# Varying an antibody against a TrmB domain protein

The target is an archaeal protein containing a transcription regulator TrmB N-terminal domain.

Target sequence, whose residues carry no prefix below: MVSMEQVENDMARELMVSMDVIKVYMLLIRKGMLNAREIADELKIDISKVNDALSNLLRDGACIEINGRYEALNPRFAVTNMYRMLCLRMNREVKRNERIDGIASILEKVYDDARR

Starting antibody Fv, with heavy (H:) and light (L:) chains each numbered sequentially: VH: QVQLVQSGGEVKKPGASVKVSCKASGYLFDYYARSWVRQAPGQGLEWMGWIAREEGKVNYEQKFQGRVTMTTDTSTGTAYMELRSLTSDDTAVYYCARDMADIIFFPGSFTLLVWGQGTTVTVSS VL: DIQLTQSPDSLAVSLGERATINCKSSQSLYDEFKEVSLLAWYQQKPGQPPKLLIYWISQRLSGVPDRFSGSGSGTDFTLTISSLQAEDVAVYYCQQSGSELATFGGGTKVDIK

This is the structural model for those sequences.
């Protein structure tokens, strides 16, 4: 059984993003729609780091913004989008990646459970 | 807070042009394409086209080719839609909308998340 | 071009009853890479802009009541309101986002019977 901490570390490694990006995304899939201050308060990180992470997530199609609040996109889509964007920035051909697909599948279950 | 604020309603005569503005607020969100949708009185939604913020790439619905020009001013976060050679059939509410994702990197993702309040354009003789 | 056909054009439903709105596309909306169909549902109340309810068939935005659900596959899609409330009186539109162009269905007006 893979721990969620291990999944988050694998995600940061495979997507080449900071742990701040991962923590913000994971908070949004668990908590639903939050504004930047709520995210900063919950994660106990500086709001400037939250805004940087949100900018990355928005650019990569991992979350959406509505009137200053942010909602995670379904990990099936979001994780794949982040990987696709990484490949484009690295001038790599976009191909299916079993590790990314595995992460997306695990996180989709967390996402689905949070919306029950 | 992110909003799309459109210019005020206009009354035009046939043959004239109209230019509607759509200003986005919220610095984080200025990467997205702007789509334009109109709605004639009592009618459904009609997609007109989109303009990408970056590179100024546009794509217009065939019906509007040659009559519409979409532009952006990236320094102000404002998109513009100009419709020329107006007829009474162009009487409608014109909406701008922001896509939920960057369409340059995610083709086929014109899910219109944020909508402006609408601009009523009335074309009458 | 992908055409969307909504049915019915109008629907009258008693408060608390189920409302079902259908949308049929002229071709499949399935994106094999994203493993999702690019279909959205919008609600529009009189004098207001459309409001996104559901994207990618079944993904409900936060703040949208859970009585709204989307389903379907391939070319056949459904928006369901499990227990109609007074504030749900509106016109509902499906929308596909294929390729570089989008289209809307013709709309379905939902009223209280």
């Amino acid at each position: 059984m893979v721990s969620m901490e291990q999944v988050e570390n694998d995600m940061a490694r495979e997507l080449m993003v900071s742990m701040d990006v991962i923590k913000v995304y994971m908070l949004l899939i668990r908590k639903g729609m939050l504004n930047a201050r709520e995210i900063a308060d919950e994660l106990k990180i500086d709001i400037s780091k939250v805004n940087d992470a949100l900018s990355n997530l928005l650019r990569d199609g991992a979350c959406i913004e509505i009137n200053g609040r942010y909602e995670a996109l379904n990990p099936r889509f979001a994780v794949t989008n982040m990987y696709r964007m990484l490949c484009l920035r690295m001038n790599r051909e976009v191909k299916r990646n079993e590790r990314i697909d595995g992460i997306a599948s695990i996180l989709e279950k967390v996402y689905d459970d949070a919306r029950r | 807070q992110v909003q799309l604020v459109q210019s005020g309603g206009e009354v035009k005569k046939p043959g004239a042009s109209v230019k509607v503005s759509c200003k986005a607020s919220g610095y984080l969100f200025d990467y997205y394409a702007r789509s334009w949708v109109r709605q004639a009185p009592g009618q459904g939604l009609e997609w007109m086209g989109w303009i990408a913020r970056e590179e100024g790439k546009v794509n217009y619905e065939q019906k509007f080719q040659g009559r519409v020009t979409m532009t952006t001013d990236t320094s102000t976060g404002t998109a513009y839609m100009e419709l020329r050679s107006l007829t009474s059939d162009d009487t409608a509410v014109y909406y701008c909308a922001r896509d939920m994702a960057d369409i340059i990197f995610f083709p086929g993702s014109f899910t219109l998340l944020v909508w402006g309040q609408g601009t009523t354009v009335t074309v009458s003789s | 071009d992908i055409q969307l056909t909504q049915s019915p054009d109008s629907l009258a439903v008693s408060l608390g009853e189920r409302a079902t709105i259908n949308c049929k596309s002229s071709q499949s909306l399935y994106d094999e890479f994203k493993e999702v169909s690019l279909l959205a549902w919008y609600q529009q109340k009189p004098g207001q802009p459309p409001k996104l309810l559901i994207y990618w068939i079944s993904q409900r935005l936060s703040g949208v009541p859970d009585r709204f659900s989307g389903s379907g596959s391939g070319t056949d899609f459904t928006l369901t309101i499990s227990s109609l409330q007074a504030e749900d009186v509106a016109v509902y539109y499906c929308q596909q986002s294929g390729s570089e162009l989008a289209t809307f269905g013709g709309g379905t007006k939902v009223d209280i019977k």

Every structure and binding verdict here comes from computation, with no experimental measurement behind it.

## 1. Is predicted binding impaired by L:Q59E?

No, it's preserved. In CDR-L2, L:Q59 hydrogen bonds to the target's N74. Glutamate is similar in size but negatively charged, and it instead forms a salt bridge with R76 and rests against F77. Trading one polar partner for another seems to come out even, so the starting design remains the template, the best design so far on which each variant is built.

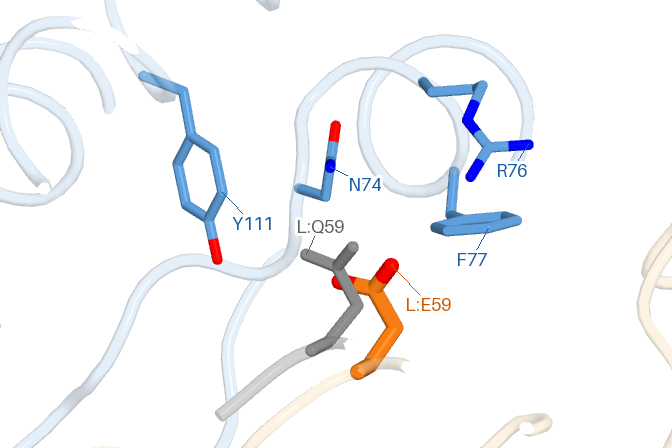
L:Q59E beside N74, R76, F77 and Y111, with the old side chain in gray, the new one in orange and target residues in blue. Only one of the repeated predictions is pictured each time, with dashes for its possible hydrogen bonds; the text follows the consensus of the predictions, so the two can differ.

## 2. Does H:R98F + H:F105G make the antibody a better predicted binder?

No, it is predicted to bind far worse, and no reliable pose emerges. Both positions lie in CDR-H3. H:R98 forms a salt bridge with E65 and a hydrogen bond to its backbone, while H:F105 leans on M85. Phenylalanine cannot replace the arginine's polar bonds, and glycine has no side chain to offer M85. Either loss could be responsible, and both changes are dropped.

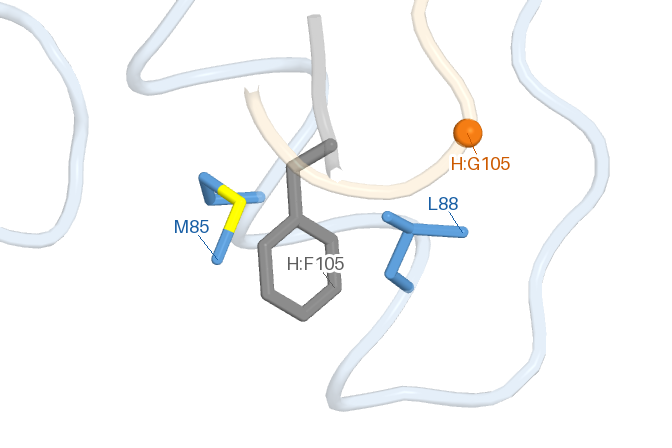
H:F105G with the target's M85 and L88.

## 3. True or false: does L:L61E leave predicted binding nearly unchanged?

False; it deteriorates sharply, and the complex can no longer be modelled with confidence. L:L61, in CDR-L2, only grazes I64, I66 and E71, so little direct contact is at stake. The likelier problem is what arrives: a negative charge beside two greasy isoleucines and another glutamate. The template keeps its leucine.

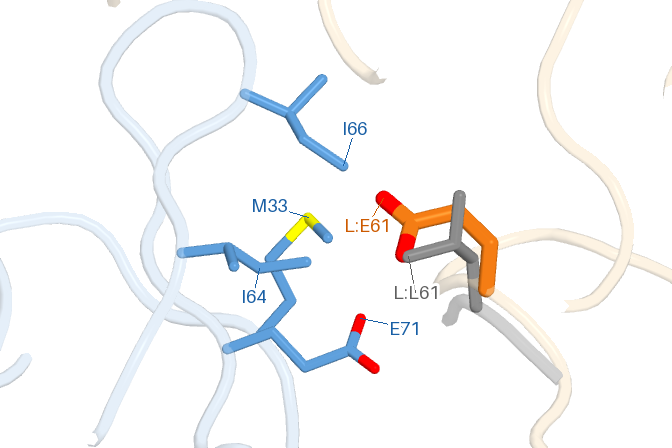
L:L61E laid onto the template's pose, near M33, I64, I66 and E71.

## 4. With H:L113F + L:S62Y, would you expect a stronger or weaker binder?

Much weaker, by prediction, with no dependable placement on the target. H:L113 in CDR-H3 nestles against I64 and I66, a natural match of aliphatic side chains. L:S62 in CDR-L2 touches M33 and hydrogen bonds to E71 through both backbone and side chain. Each change brings in a bulkier ring, so crowding is plausible, but this variant cannot say at which site. The pair is discarded.

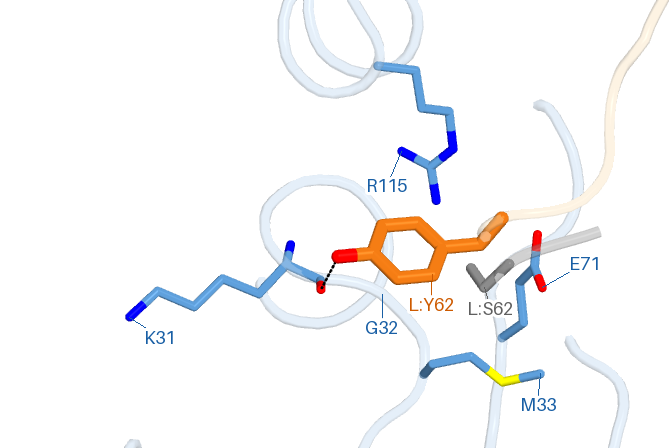
L:S62Y with the target's K31, G32, M33, E71 and R115.

## 5. Should H:L28F + H:Y31L be avoided?

No, it boosts predicted binding. Both changes are in CDR-H1. Where H:L28 reaches only L58, phenylalanine spreads across N51, L54, S55 and L58 on a target helix and meets Y70 on a strand. H:Y31 has no lasting contact, whereas leucine settles against L58 and R59. Elsewhere, the framework residue H:Q3 gains a hydrogen bond to the backbone of N67.

Fuller nonpolar coverage around L58 probably explains the gain, though the credit cannot be divided between the changes. This variant becomes the template.

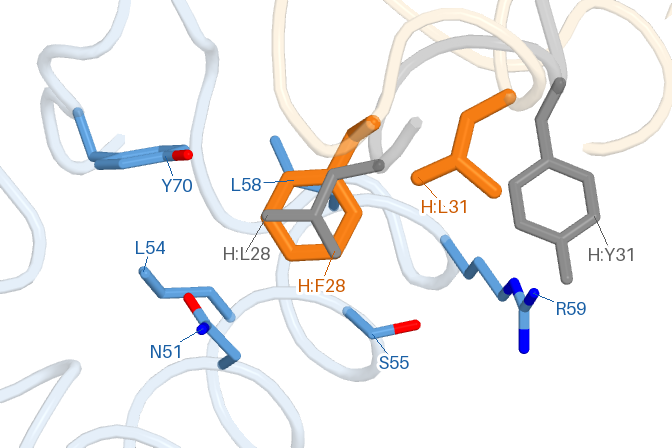
H:L28F + H:Y31L with N51, L54, S55, L58, R59 and Y70.

## 6. Weaker or stronger: the antibody with H:F28G + H:L113H?

Far weaker in the prediction, which finds no convincing pose. Glycine removes the ring lying across the helix and Y70, and may loosen CDR-H1. Histidine puts a polar ring where leucine meets I64 and I66. Two separate hydrophobic contacts are disturbed at once, so neither can take the blame alone. The template stands.

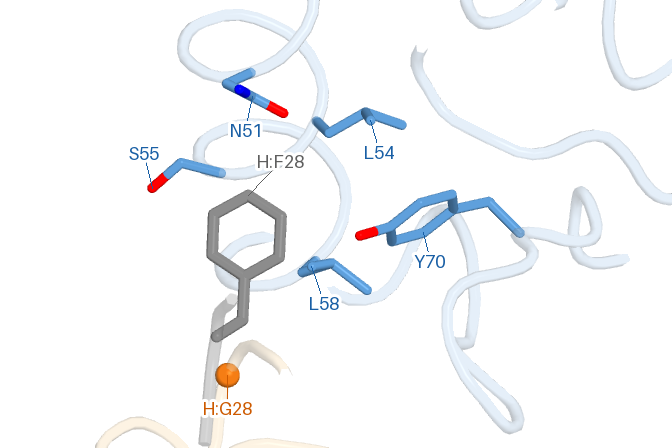
H:F28G laid onto the template's pose, near N51, L54, S55, L58 and Y70.

## 7. Is predicted binding impaired by H:Y27H + H:L113W?

Yes, severely, and the binding position becomes uncertain. In the template, H:Y27 of CDR-H1 lies against N51, a contact the smaller histidine may not maintain. Tryptophan is hydrophobic, but it is much larger than leucine and may not fit beside I64 and I66. Neither change is kept.

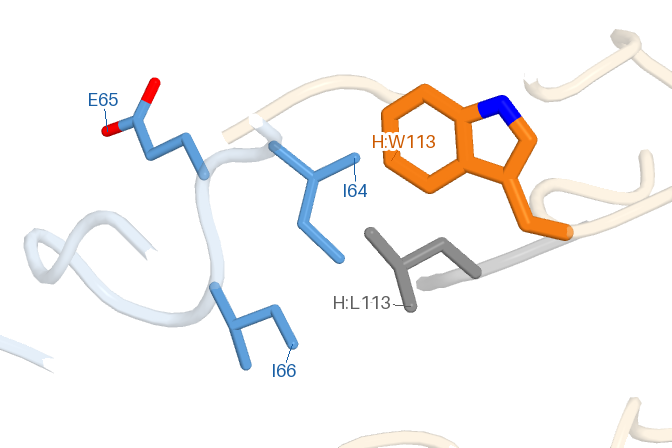
H:L113W with the target's I64, E65 and I66.

## 8. Does H:L113D + L:E35V improve predicted binding?

No, the variant is predicted to bind much worse and has no trustworthy pose. Aspartate brings a charge to the isoleucine pair, with the acidic E65 nearby. Valine in CDR-L1 removes the charge that lets L:E35 form a salt bridge with R96. Both look like poor chemical matches, and the template is unchanged.

Aromatic, polar and acidic replacements for H:L113 have now all fared badly. That points toward leucine, although each came with a second change.

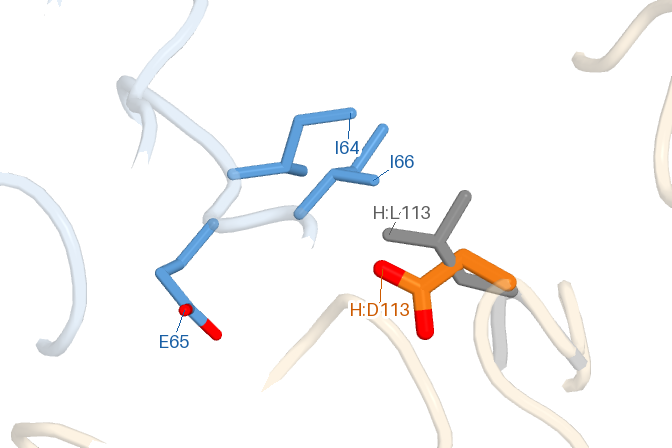
H:L113D with the target's I64, E65 and I66.

## 9. True or false: on the current template, does L:Q59E change predicted binding very little?

True. This time glutamine and glutamate both simply sit against F77, and the R76 salt bridge from variant 1 does not appear. Similar results on two templates suggest that this position is indifferent to the added charge. L:Q59 stays.

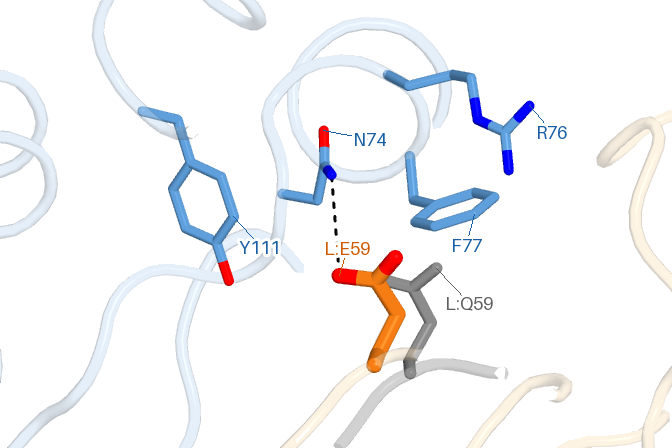
L:Q59E with the target's N74, R76, F77 and Y111.

## 10. Would you expect H:L31F + H:R53P to give a stronger or weaker binder?

Much weaker, according to a prediction that cannot settle on a pose. H:R53 in CDR-H2 sits close to the target's R59, so removing its positive charge could relieve some repulsion. Proline, however, also constrains the backbone and may distort the loop. Meanwhile, phenylalanine may be too bulky where H:L31 meets L58 and R59. The two effects cannot be separated, and both changes are left behind.

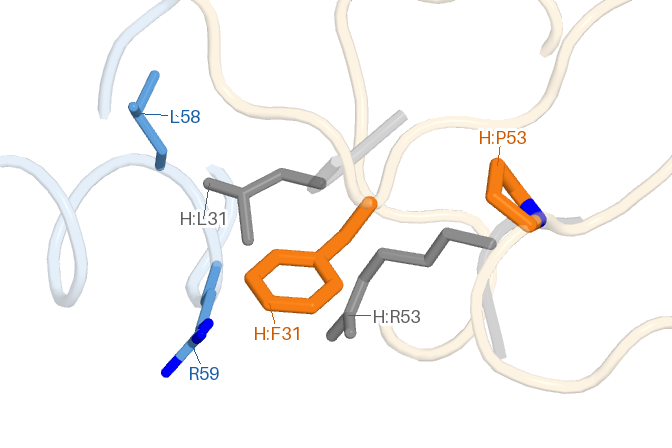
H:L31F + H:R53P laid onto the template's pose, near L58 and R59.

## 11. Should H:Y32F be avoided?

Yes, predicted binding drops steeply. H:Y32 in CDR-H1 only brushes L58 and E65, and the change removes just its hydroxyl. Yet the antibody adopts a different pose, with the phenylalanine against N81. The hydroxyl may help orient the loop near E65, but the template's light contacts do not explain so large an effect. Tyrosine is retained.

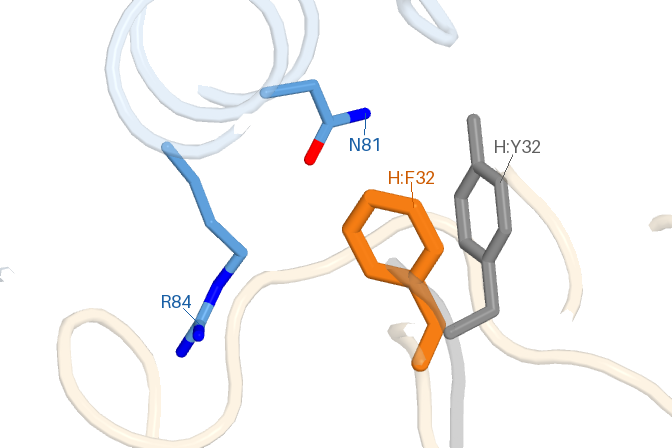
H:Y32F near N81 and R84, with the old binder laid onto the new pose.

## 12. Weaker or stronger: the antibody with H:F105A + L:F33D?

Weaker, as modelled. Alanine hardly reaches M85, which H:F105 covers in the template. In CDR-L1, L:F33 makes glancing contact with R84. Aspartate might seem a good partner for that arginine, but it forms no stable contact with the target.

The pose also shifts, and H:Q3 loses its hydrogen bond to the N67 backbone. Losing aromatic surface along the helix bearing R84 and M85 is a plausible cause, so the template keeps both rings.

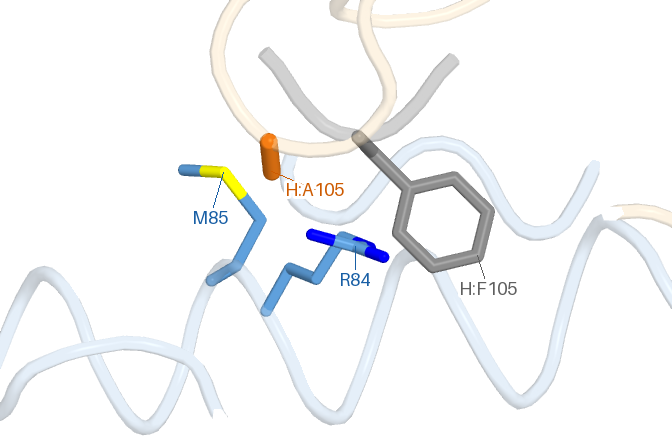
H:F105A near R84 and M85, with the old binder laid onto the new pose.

## 13. Is predicted binding impaired by L:L39V?

Not at all; it's enhanced. Neither leucine nor valine at this CDR-L1 position makes steady contact with the target, so the contacts don't explain the gain. The smaller side chain might let neighboring loops settle differently, but that is conjecture. L:V39 joins the template.

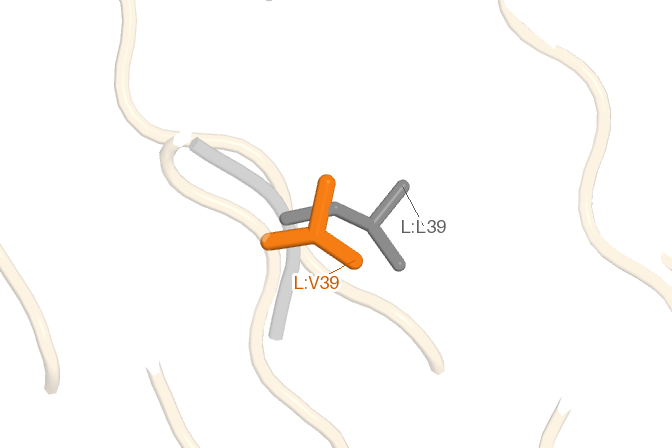
L:L39V, with no target residue close enough to be drawn.

## 14. Does H:R53M + H:R98T make the antibody a better predicted binder?

No, predicted binding is far worse, and no credible pose is found. Methionine removes the like charge near R59 without proline's backbone constraint. Threonine, though, is short and neutral, and cannot reproduce the salt bridge from H:R98 to E65.

As in variant 2, losing H:R98 accompanies a large decline, which makes it a reasonable suspect. But H:R53 also changed in another poor variant, so neither is cleared. Both arginines stay.

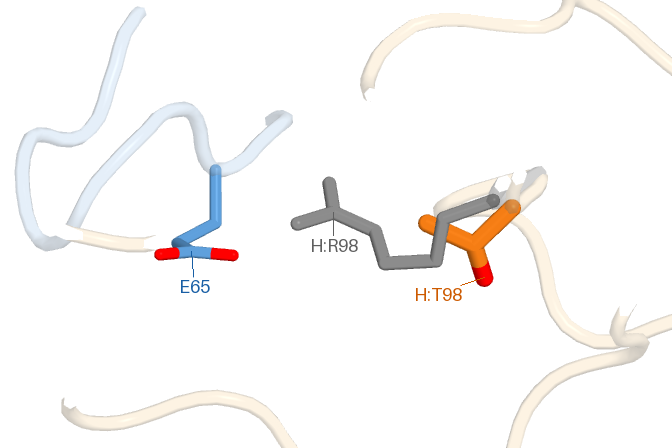
H:R98T laid onto the template's pose, beside E65.

## 15. True or false: does H:F28I make little difference to predicted binding?

False; it deteriorates. Phenylalanine spans N51, L54, S55, L58 and Y70, while isoleucine only skims L58 and Y70. Other contacts go too: H:Q3 with the N67 backbone, H:Y27 with N51, and L:W56 with L73.

This single change shows that hydrophobicity alone is not enough here in the model. The broad, flat ring appears to cover the patch and help seat the rest of the antibody. H:F28 remains.

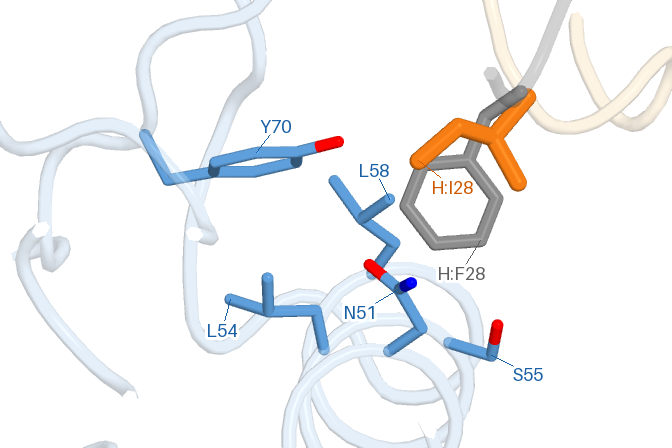
H:F28I with N51, L54, S55, L58 and Y70.

## 16. With H:I104L + L:S62Y, would you expect a stronger or weaker binder?

Stronger, by prediction. Position H:104 in CDR-H3 has no persistent target contact with either side chain. In this template, L:S62 offers only a backbone hydrogen bond to E71. Tyrosine keeps that bond and lays its ring against M33 and E71, while nearby L:R60 gains a backbone hydrogen bond to R115.

The new contacts point to the tyrosine, though an indirect contribution from H:I104L cannot be excluded. L:S62Y also appeared in variant 4, so that decline more likely came from H:L113F or the different surroundings. Both changes are carried forward.

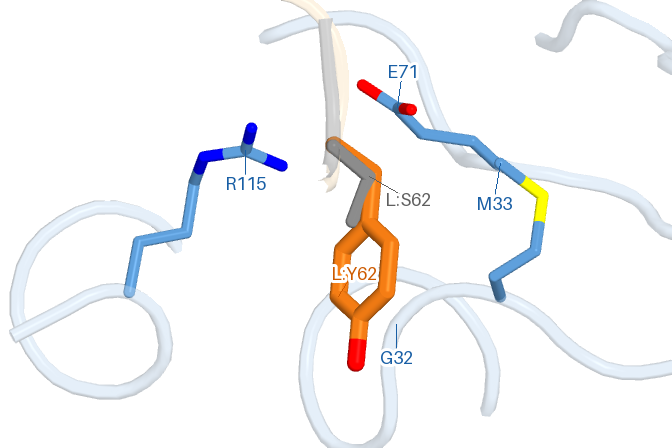
L:S62Y with the target's G32, M33, E71 and R115.

## The resulting design and what the target wants

The best design overall is variant 16, which carries H:L28F + H:Y31L + H:I104L + L:L39V + L:S62Y. It is predicted to bind far better than the starting antibody, with moderate confidence in the modelled interface.

Its sequence: VH: QVQLVQSGGEVKKPGASVKVSCKASGYFFDLYARSWVRQAPGQGLEWMGWIAREEGKVNYEQKFQGRVTMTTDTSTGTAYMELRSLTSDDTAVYYCARDMADILFFPGSFTLLVWGQGTTVTVSS VL: DIQLTQSPDSLAVSLGERATINCKSSQSLYDEFKEVSLVAWYQQKPGQPPKLLIYWISQRLYGVPDRFSGSGSGTDFTLTISSLQAEDVAVYYCQQSGSELATFGGGTKVDIK

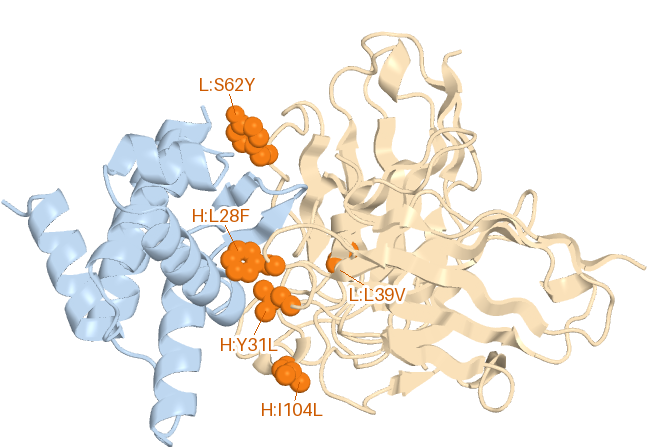
The final complex, with the target in pale blue, the antibody in pale orange and side chains that differ from the start as orange spheres.

The predictions favor broad nonpolar coverage of the target helix from N51 to R59. An aromatic ring at H:28 has the most direct support, with leucine at H:31 and tyrosine at H:27 alongside. On the neighboring strand, I64 and I66 appear to suit an aliphatic side chain such as H:L113, with H:M100 adding to the cover of I64. Between them, E65 takes polar partners: a salt bridge from H:R98 and, in the final model, hydrogen bonds from H:Q3 and H:Y32.

Elsewhere, the favored design relies largely on rings. H:F105 meets M85, H:F106 meets D60, G61 and N81, and L:F33 meets R84 and V94. L:Y55, L:W56 and L:V36 together cover L73 and F77, while L:Y62 lies against M33 and E71. The acidic L:E35 pairs with R96, and L:59 accepts either glutamine or glutamate. The design also keeps L:V39 and H:L104, though neither has a steady target contact.

The clearest things to avoid, by prediction, are glutamate at L:61, removing the hydroxyl of H:Y32, and trading the ring of H:F28 for isoleucine. Replacing H:R98, H:L113 or H:F105 also looks risky, although that evidence comes only from paired changes. The like charges of H:R53 and R59 remain side by side, and no variant shows a benefit from removing that arginine.